# Designing a minibinder for ferredoxin

Target, ferredoxin: MTHVITSLCLRDSGCVEVCPVDCIVPGVPQGEHPWYYIDPDTCIDCGACVPACPYNAIFPADDVPAAYTAKGGEYISRVGLTGHYEGTNDHGVQVVLETVKQLEAGEVVDLTPDTEANAAFFQSGPGYKANDTDEAKAARGG

Starting binder: PNVRREARRLIRELRRLLRRFRGRARYDALMDFLFRHRRFIREEMFHPESDEDRRAMREFMREIKRIHREVVRDQ

Structure prediction before any mutation:
């Protein structure tokens, strides 16, 4: 079993530091891969990344909510959305995302479609090659 | 602190275990060890009872990352 990162991810990078097996990679290019991604083939299902995420974007793969009910003000990030998010990551660096939607209180989102993106990023996407960026190097601490 | 002592015990046990294996078997032993102890990791990272326990677990995870990188490099 593995953990997965969902569309609640706003690129904080805190999860990368706590992963004992370095299986979490920031998506690039951001327009096609807007989250961070967990490699299911390497993940040991320890869950250390869950409390490290300030957006609560990370779930056990068999526990991803089909009916995530927003408390108000959260964002989802998915290709095709056309909003604007601006914030600060775990290292104090500005994050700007434009494929987002801000959720209203009580709005229900099915997060289960996000599950496949983690495996797909490594199987047919950039995978660990995405670690060759300045963002990834900063997230790993060098 | 109980968490720091347990974390140090686990690192010693892991290093002793890994000396018994080489190559892919060593990687498999490492991943199996981490999987077997994943609940300790989860609980102490999720619910640290003190700042000392939080620091002990961060040091533990850092050492595990170091060991993992060494084993992967030697593949």
């Amino acid at each position: 079993m593995t953990h997965v990162i969902t569309s609640l991810c706003l690129r904080d990078s805190g999860c990368v530091e706590v992963c004992p097996v370095d299986c979490i990679v920031p998506g690039v290019p951001q327009g096609e891969h807007p989250w961070y991604y967990i490699d299911p083939d390497t993940c040991i299902d320890c869950g250390a990344c869950v409390p490290a995420c300030p957006y609560n974007a990370i779930f056990p793969a068999d526990d991803v909510p089909a009916a995530y009910t927003a408390k108000g003000g959260e964002y989802i990030s998915r290709v095709g959305l056309t909003g604007h998010y601006e914030g600060t990551n775990d290292h104090g660096v500005q994050v700007v995302l434009e494929t987002v939607k801000q959720l209203e209180a009580g709005e229900v989102v099915d997060l289960t479609p996000d599950t496949e993106a983690n495996a797909a990023f490594f199987q047919s996407g950039p995978g660990y090659k995405a670690n060759d960026t300045d963002e990834a190097k900063a997230a790993r601490g060098g | 602190p109980n968490v720091r002592r347990e974390a140090r015990r686990l690192i010693r046990e892991l290093r002793r275990l890994l000396r018994r294996f080489r190559g892919r078997a060593r990687y498999d032993a490492l991943m199996d060890f981490l999987f077997r102890h994943r609940r300790f990791i989860r609980e102490e990272m999720f619910h640290p009872e003190s700042d000392e326990d939080r620091r002990a677990m961060r040091e533990f995870m850092r050492e595990i990352k170091r060991i993992h990188r060494e084993v992967v490099r030697d593949q």

All structures and outcomes here are computed predictions, untested by experiment.

## Around the target's Pro20 and Val21

What does Leu30→Phe do in the binder's helix 2? The swap is predicted to boost binding. Leucine makes no lasting target contact, while the larger ring grazes the target's Pro20 and Val21. Binder Leu34 also gains contact with Pro20, and binder His68 a hydrogen bond to the Val21 backbone, so the benefit may be partly indirect. This variant becomes the current lead.

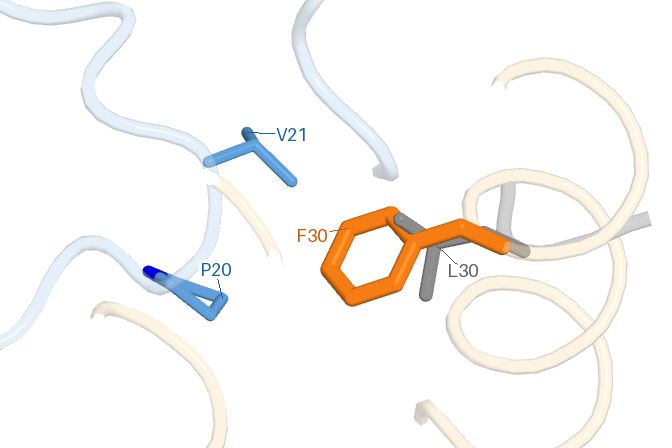
Leu30→Phe beside target Pro20 and Val21, with the old side chain gray, the new one orange and target residues blue. Throughout, dashed lines are the polar contacts of just the one model drawn; only those that persist from model to model count as bonds in the text.

How does His68→Tyr fare in helix 3? It is predicted to diminish binding sharply. Histidine rests against target Val21 and hydrogen-bonds to its backbone; with tyrosine, the binder cannot be placed reliably. The larger ring may fit poorly here, and the current lead stays.

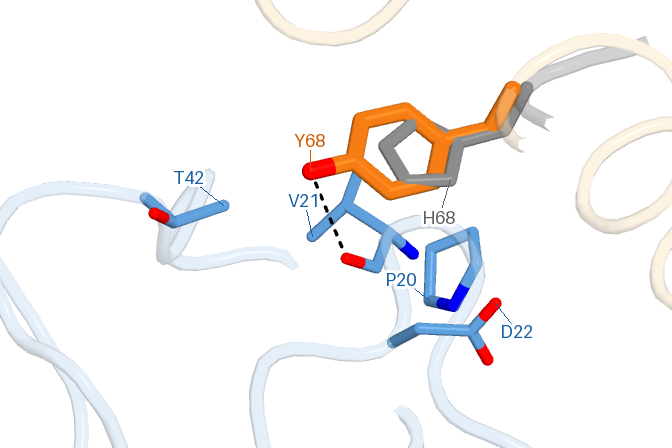
His68→Tyr with target Pro20, Val21, Asp22 and Thr42.

## Along the target's Ile44 to Pro51

What follows from Arg42→Ser in helix 2? Predicted binding diminishes, so arginine is kept. It hydrogen-bonds to the backbone of target Asp45 and Cys46, whereas serine, probably too short to do so, only brushes Cys46. A salt bridge between binder Arg58 and target Glu17 also disappears.

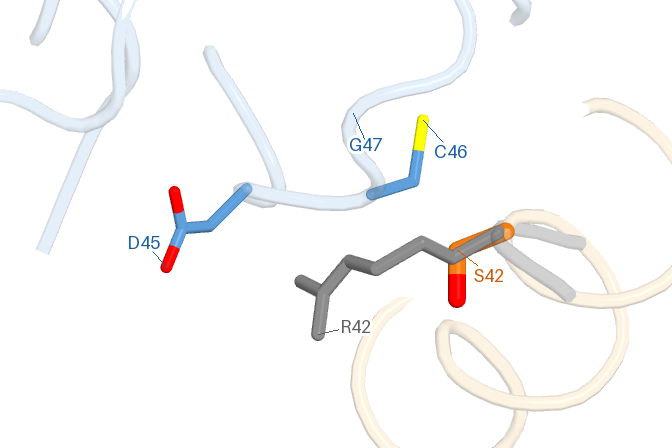
Arg42→Ser with target Asp45, Cys46 and Gly47.

And Phe46→Met, one turn further along? This swap is predicted to boost binding and joins the current lead. Phenylalanine lies against target Gly47, Val50 and Pro51, while methionine keeps only Val50 and Pro51. A flexible nonpolar chain may suit this patch better than a rigid ring.

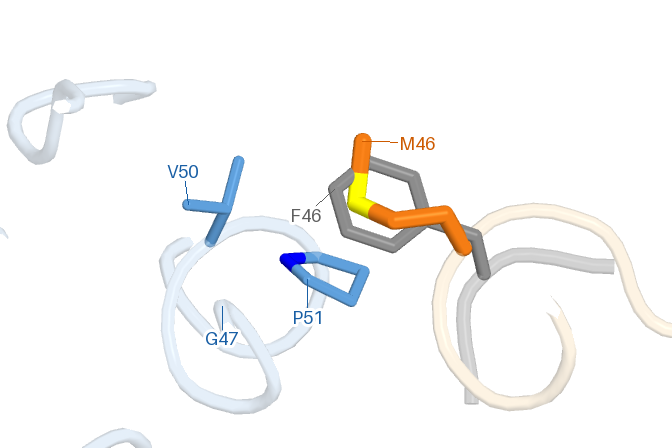
Phe46→Met with target Gly47, Val50 and Pro51.

What comes of Glu6→Arg + Phe35→Ile + Arg39→Glu + Glu70→Asp, spread over all three helices? Together they are predicted to boost binding, and all are carried forward. Only position 35 has a steady target partner, Ile44, both before and after. Nearby, binder Arg38 gains a hydrogen bond to the Ile44 backbone. That bond may contribute, but no single swap can be credited.

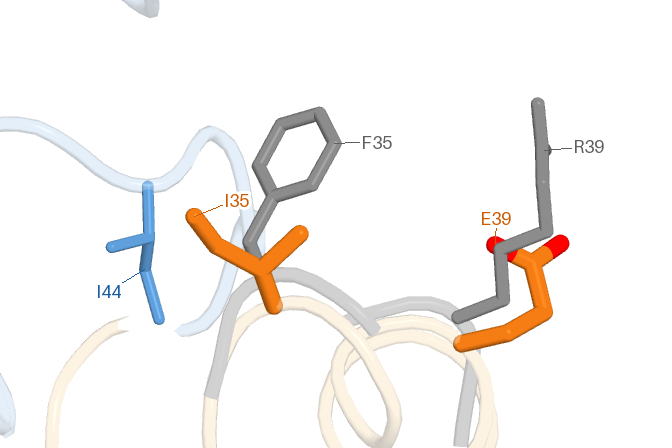
Phe35→Ile + Arg39→Glu with target Ile44.

How does Met46→Tyr compare with the current lead? It is predicted to diminish binding. Tyrosine keeps methionine's contacts with target Val50 and Pro51, adds Gly47, and hydrogen-bonds to target His3. The added contacts do not explain the decline, though methionine has now outdone both phenylalanine and tyrosine. It stays.

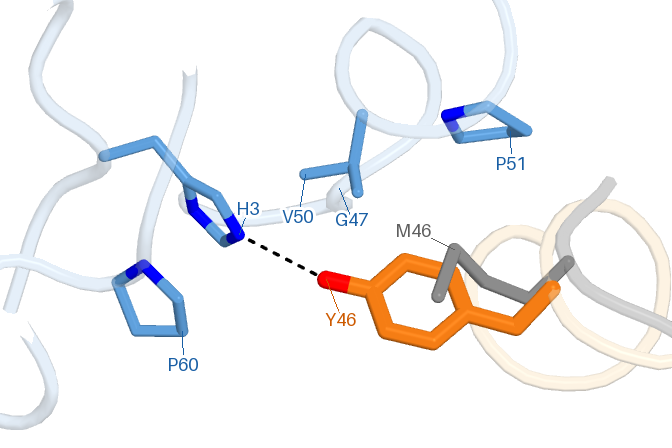
Met46→Tyr with target His3, Gly47, Val50, Pro51 and Pro60.

What about Arg38→Tyr, in the middle of helix 2? Binding is predicted to diminish greatly. Arginine bonds to the backbone of target Ile44 and lies against Cys46, while the variant has no dependable modelled position. A stiff ring probably cannot reproduce the reach and hydrogen bonding of arginine.

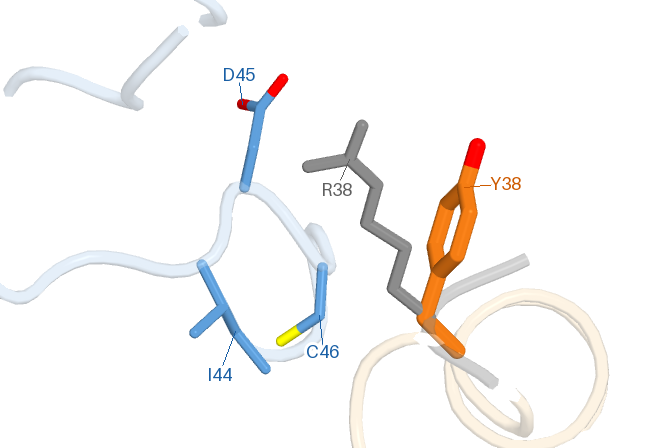
Arg38→Tyr with target Ile44, Asp45 and Cys46.

## Helices 2 and 3 across the target's loops

What is the effect of Ile35→Tyr + Met46→Val + Met61→Tyr + His68→Leu? The set is predicted to diminish binding severely. In the current lead, these binder positions meet the target's Ile44, Val50 and Pro51, Pro20, and Val21 and Asp22, respectively. No trustworthy arrangement emerges for the variant. Crowding by the tyrosines and the loss of histidine's hydrogen bonding are both plausible causes, but cannot be separated.

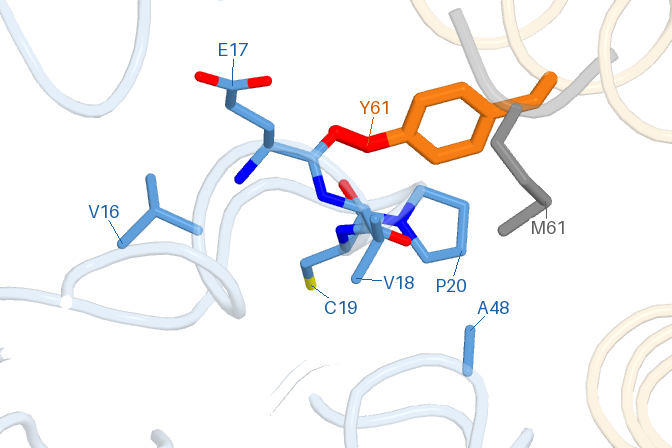
Met61→Tyr with target Val16 through Pro20 and Ala48.

What does His68→Met do alone? It diminishes predicted binding, and histidine is retained. Methionine still touches target Val21, but gives up the hydrogen bonds to the Val21 backbone and to Asp22. Binder Arg69 also ends up near the like-charged target Arg140. Although binder Met61 gains contact with target Val18, nonpolar packing seems unable to replace histidine's polar bonds.

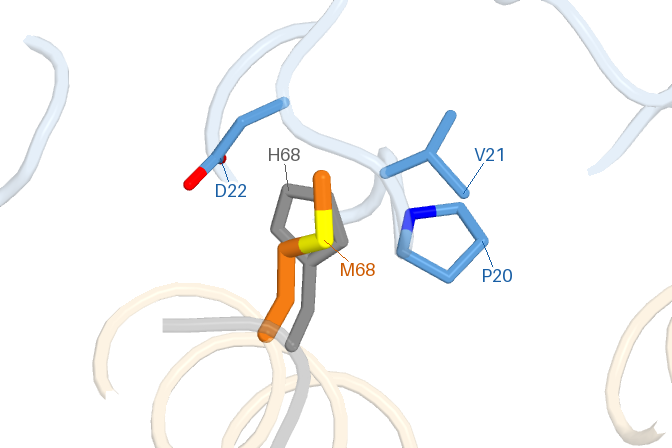
His68→Met with target Pro20, Val21 and Asp22.

Where does Tyr27→Pro + Leu34→Gln + Arg38→Ser + Lys65→Met take the design? Predicted binding diminishes steeply, and the binder's placement becomes uncertain. Tyr27 only skims target Thr42, but Leu34 covers target Pro20 and Ile44, and Arg38 bonds to the Ile44 backbone. Binder Lys65 hydrogen-bonds to the backbone of target Val16 and Cys19 and forms a salt bridge with Asp22, which methionine cannot do. Proline may also distort helix 2, so several causes are possible.

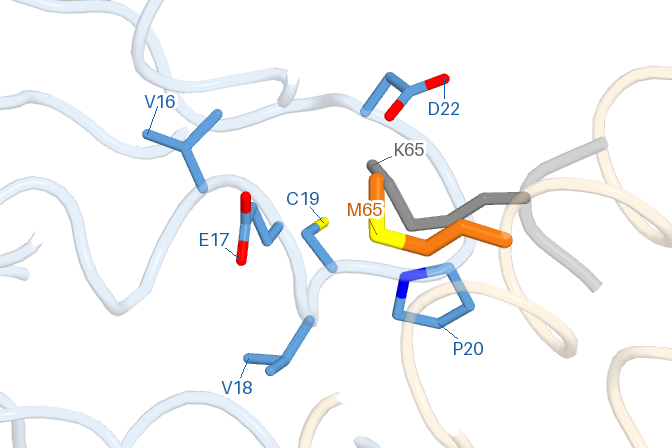
Lys65→Met with target Val16 through Pro20 and Asp22.

How does helix 2 respond to Leu34→Val + Ile35→Val + Arg38→Tyr + Ile41→Tyr? This variant is predicted to diminish binding greatly. The original side chains cover target Pro20, Ile44 and Cys46, and their replacements yield no reliable complex. Arg38→Tyr had a similar effect alone, so little can be concluded about the other swaps.

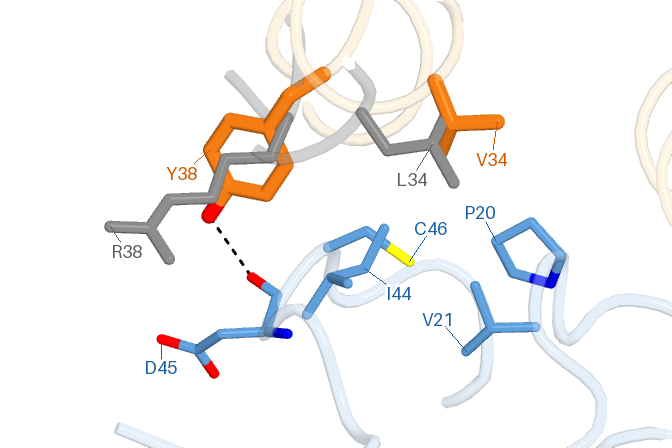
Arg38→Tyr + Leu34→Val with target Pro20, Val21 and Ile44 through Cys46.

What happens with Met31→Asp, earlier in the same helix? Binding is predicted to diminish sharply. Methionine sits against target Val21, whereas aspartate only grazes Val21 and Ile44. A short, charged group beside these nonpolar residues probably gives up both packing and contact with water. A new contact between binder Met61 and target Val18 does not compensate.

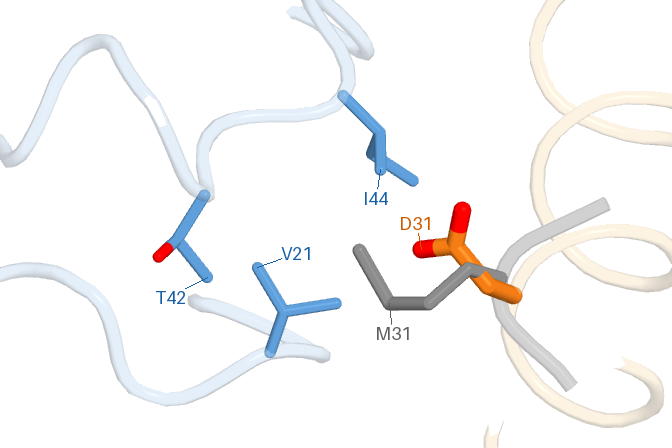
Met31→Asp with target Val21, Thr42 and Ile44.

What results from Tyr27→Thr + Arg42→Leu + Met46→Gln + Lys65→Arg? The combination is predicted to diminish binding by a wide margin. Thr27 loses touch with the target, and Leu42 lacks the bond to the backbone of target Asp45. Gln46 trades contact with target Val50 for a bond to the Gly47 backbone. Arg65 keeps the salt bridge with target Asp22, but its backbone bonds move from target Val16 and Cys19 to Glu17 and Arg140. Binder Arg38 and His68 lose their bonds to the target backbone too, suggesting a broad disturbance that cannot be pinned on one swap.

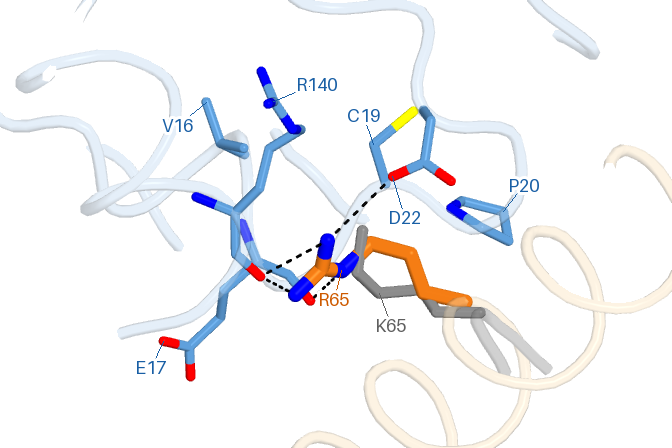
Lys65→Arg with target Val16, Glu17, Cys19, Pro20, Asp22 and Arg140.

And Lys65→Asp by itself, in helix 3? This swap is predicted to diminish binding severely. Lysine's backbone hydrogen bonds, its salt bridge and its packing along target Glu17, Cys19 and Pro20 all vanish. Aspartate instead puts a negative charge near target Asp22, probably turning attraction into repulsion. Packing gained elsewhere does not make up the difference.

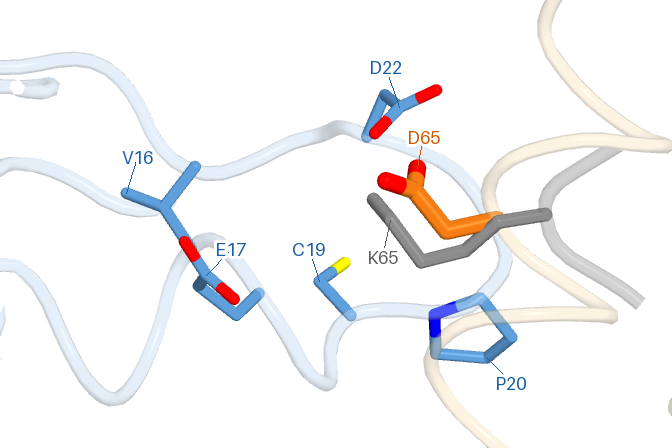
Lys65→Asp with target Val16, Glu17, Cys19, Pro20 and Asp22.

## The target's Cys46 and its surroundings

What does Ile41→Lys do in helix 2? Predicted binding diminishes greatly. Isoleucine nestles against target Cys46, and with lysine no convincing placement is found. The likely difficulty is burying a charge where a nonpolar side chain sat.

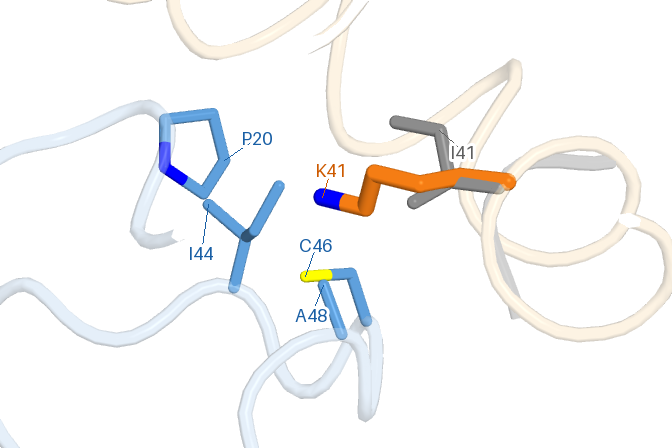
Ile41→Lys, laid onto the earlier design's pose, with target Pro20, Ile44, Cys46 and Ala48.

How does Leu34→Tyr + Ile41→Val + Arg42→Asn + Met46→Trp turn out? It is predicted to diminish binding steeply, with the binder sitting differently on the target. Tyr34 meets target Val21 instead of Pro20 and Ile44, and Val41 has no lasting partner. Asn42 bonds to target Asp22 instead of Asp45, while Trp46 lands on target Tyr128, Asn131 and Arg140. The reshaped helix face apparently no longer matches its original site.

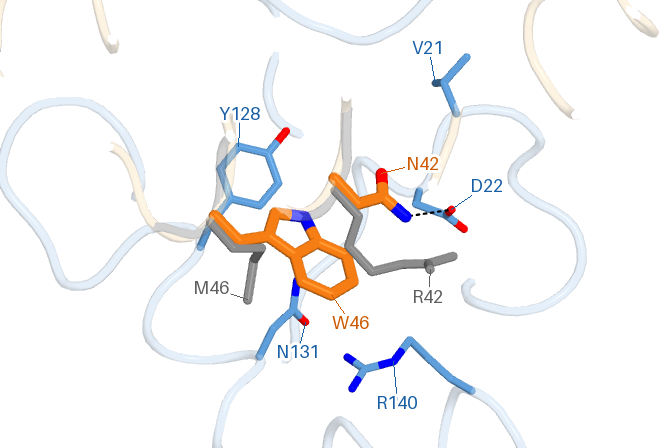
Met46→Trp + Arg42→Asn, with the old binder laid onto the new pose, beside target Val21, Asp22, Tyr128, Asn131 and Arg140.

What of Ile35→Arg + Arg38→Lys + Met46→Tyr + His68→Tyr? These swaps are predicted to diminish binding sharply. Arg35 still touches target Ile44, and Lys38 replaces the bond to its backbone with a salt bridge to target Asp45. Tyr46 adds contact with target Gly47. Tyr68 keeps the bond to the target's Val21 backbone but not the one to Asp22, and binder Lys65 stops packing along target Glu17, Cys19 and Pro20. Each tyrosine was unfavorable alone, so both may contribute despite the new polar contacts.

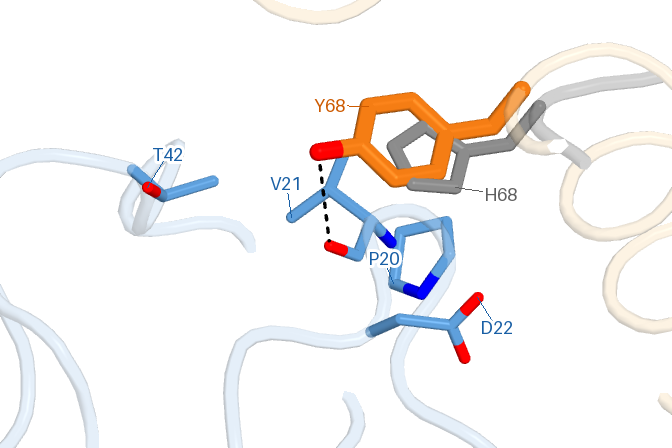
His68→Tyr with target Pro20, Val21, Asp22 and Thr42.

## The whole interface

The best design carries Glu6→Arg + Leu30→Phe + Phe35→Ile + Arg39→Glu + Phe46→Met + Glu70→Asp. Together these are predicted to boost binding greatly over the start, and the interface is modelled with confidence.

Its sequence: PNVRRRARRLIRELRRLLRRFRGRARYDAFMDFLIRHREFIREEMMHPESDEDRRAMREFMREIKRIHRDVVRDQ

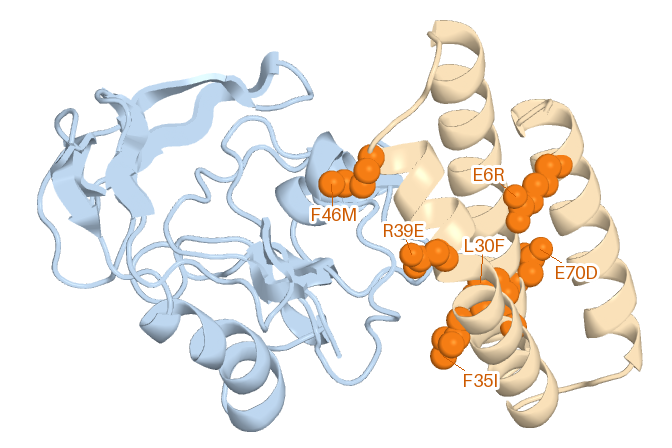
The final complex, with the target pale blue, the binder pale orange and side chains that differ from the start as orange spheres.

The predictions favor a nonpolar binder face: Met31, Leu34, Met61 and Ile64 over the target's Pro20 and Val21, supported by Phe30; Ile35 and Ile41 against target Ile44 and Cys46; and Met45 on target Val18 and Ala48. At binder position 46, facing target Val50 and Pro51, they prefer flexible methionine to an aromatic ring.

They also favor polar side chains that reach the target's backbone: binder Arg38 to Ile44, Arg42 to Asp45, Lys65 to Val16 and Cys19, and His68 to Val21, with the last two also engaging target Asp22. They argue against aspartate at binder positions 31 or 65, lysine at 41, serine at 42, tyrosine at 38 or 68, and giving up the hydrogen bonds of His68 for nonpolar packing alone.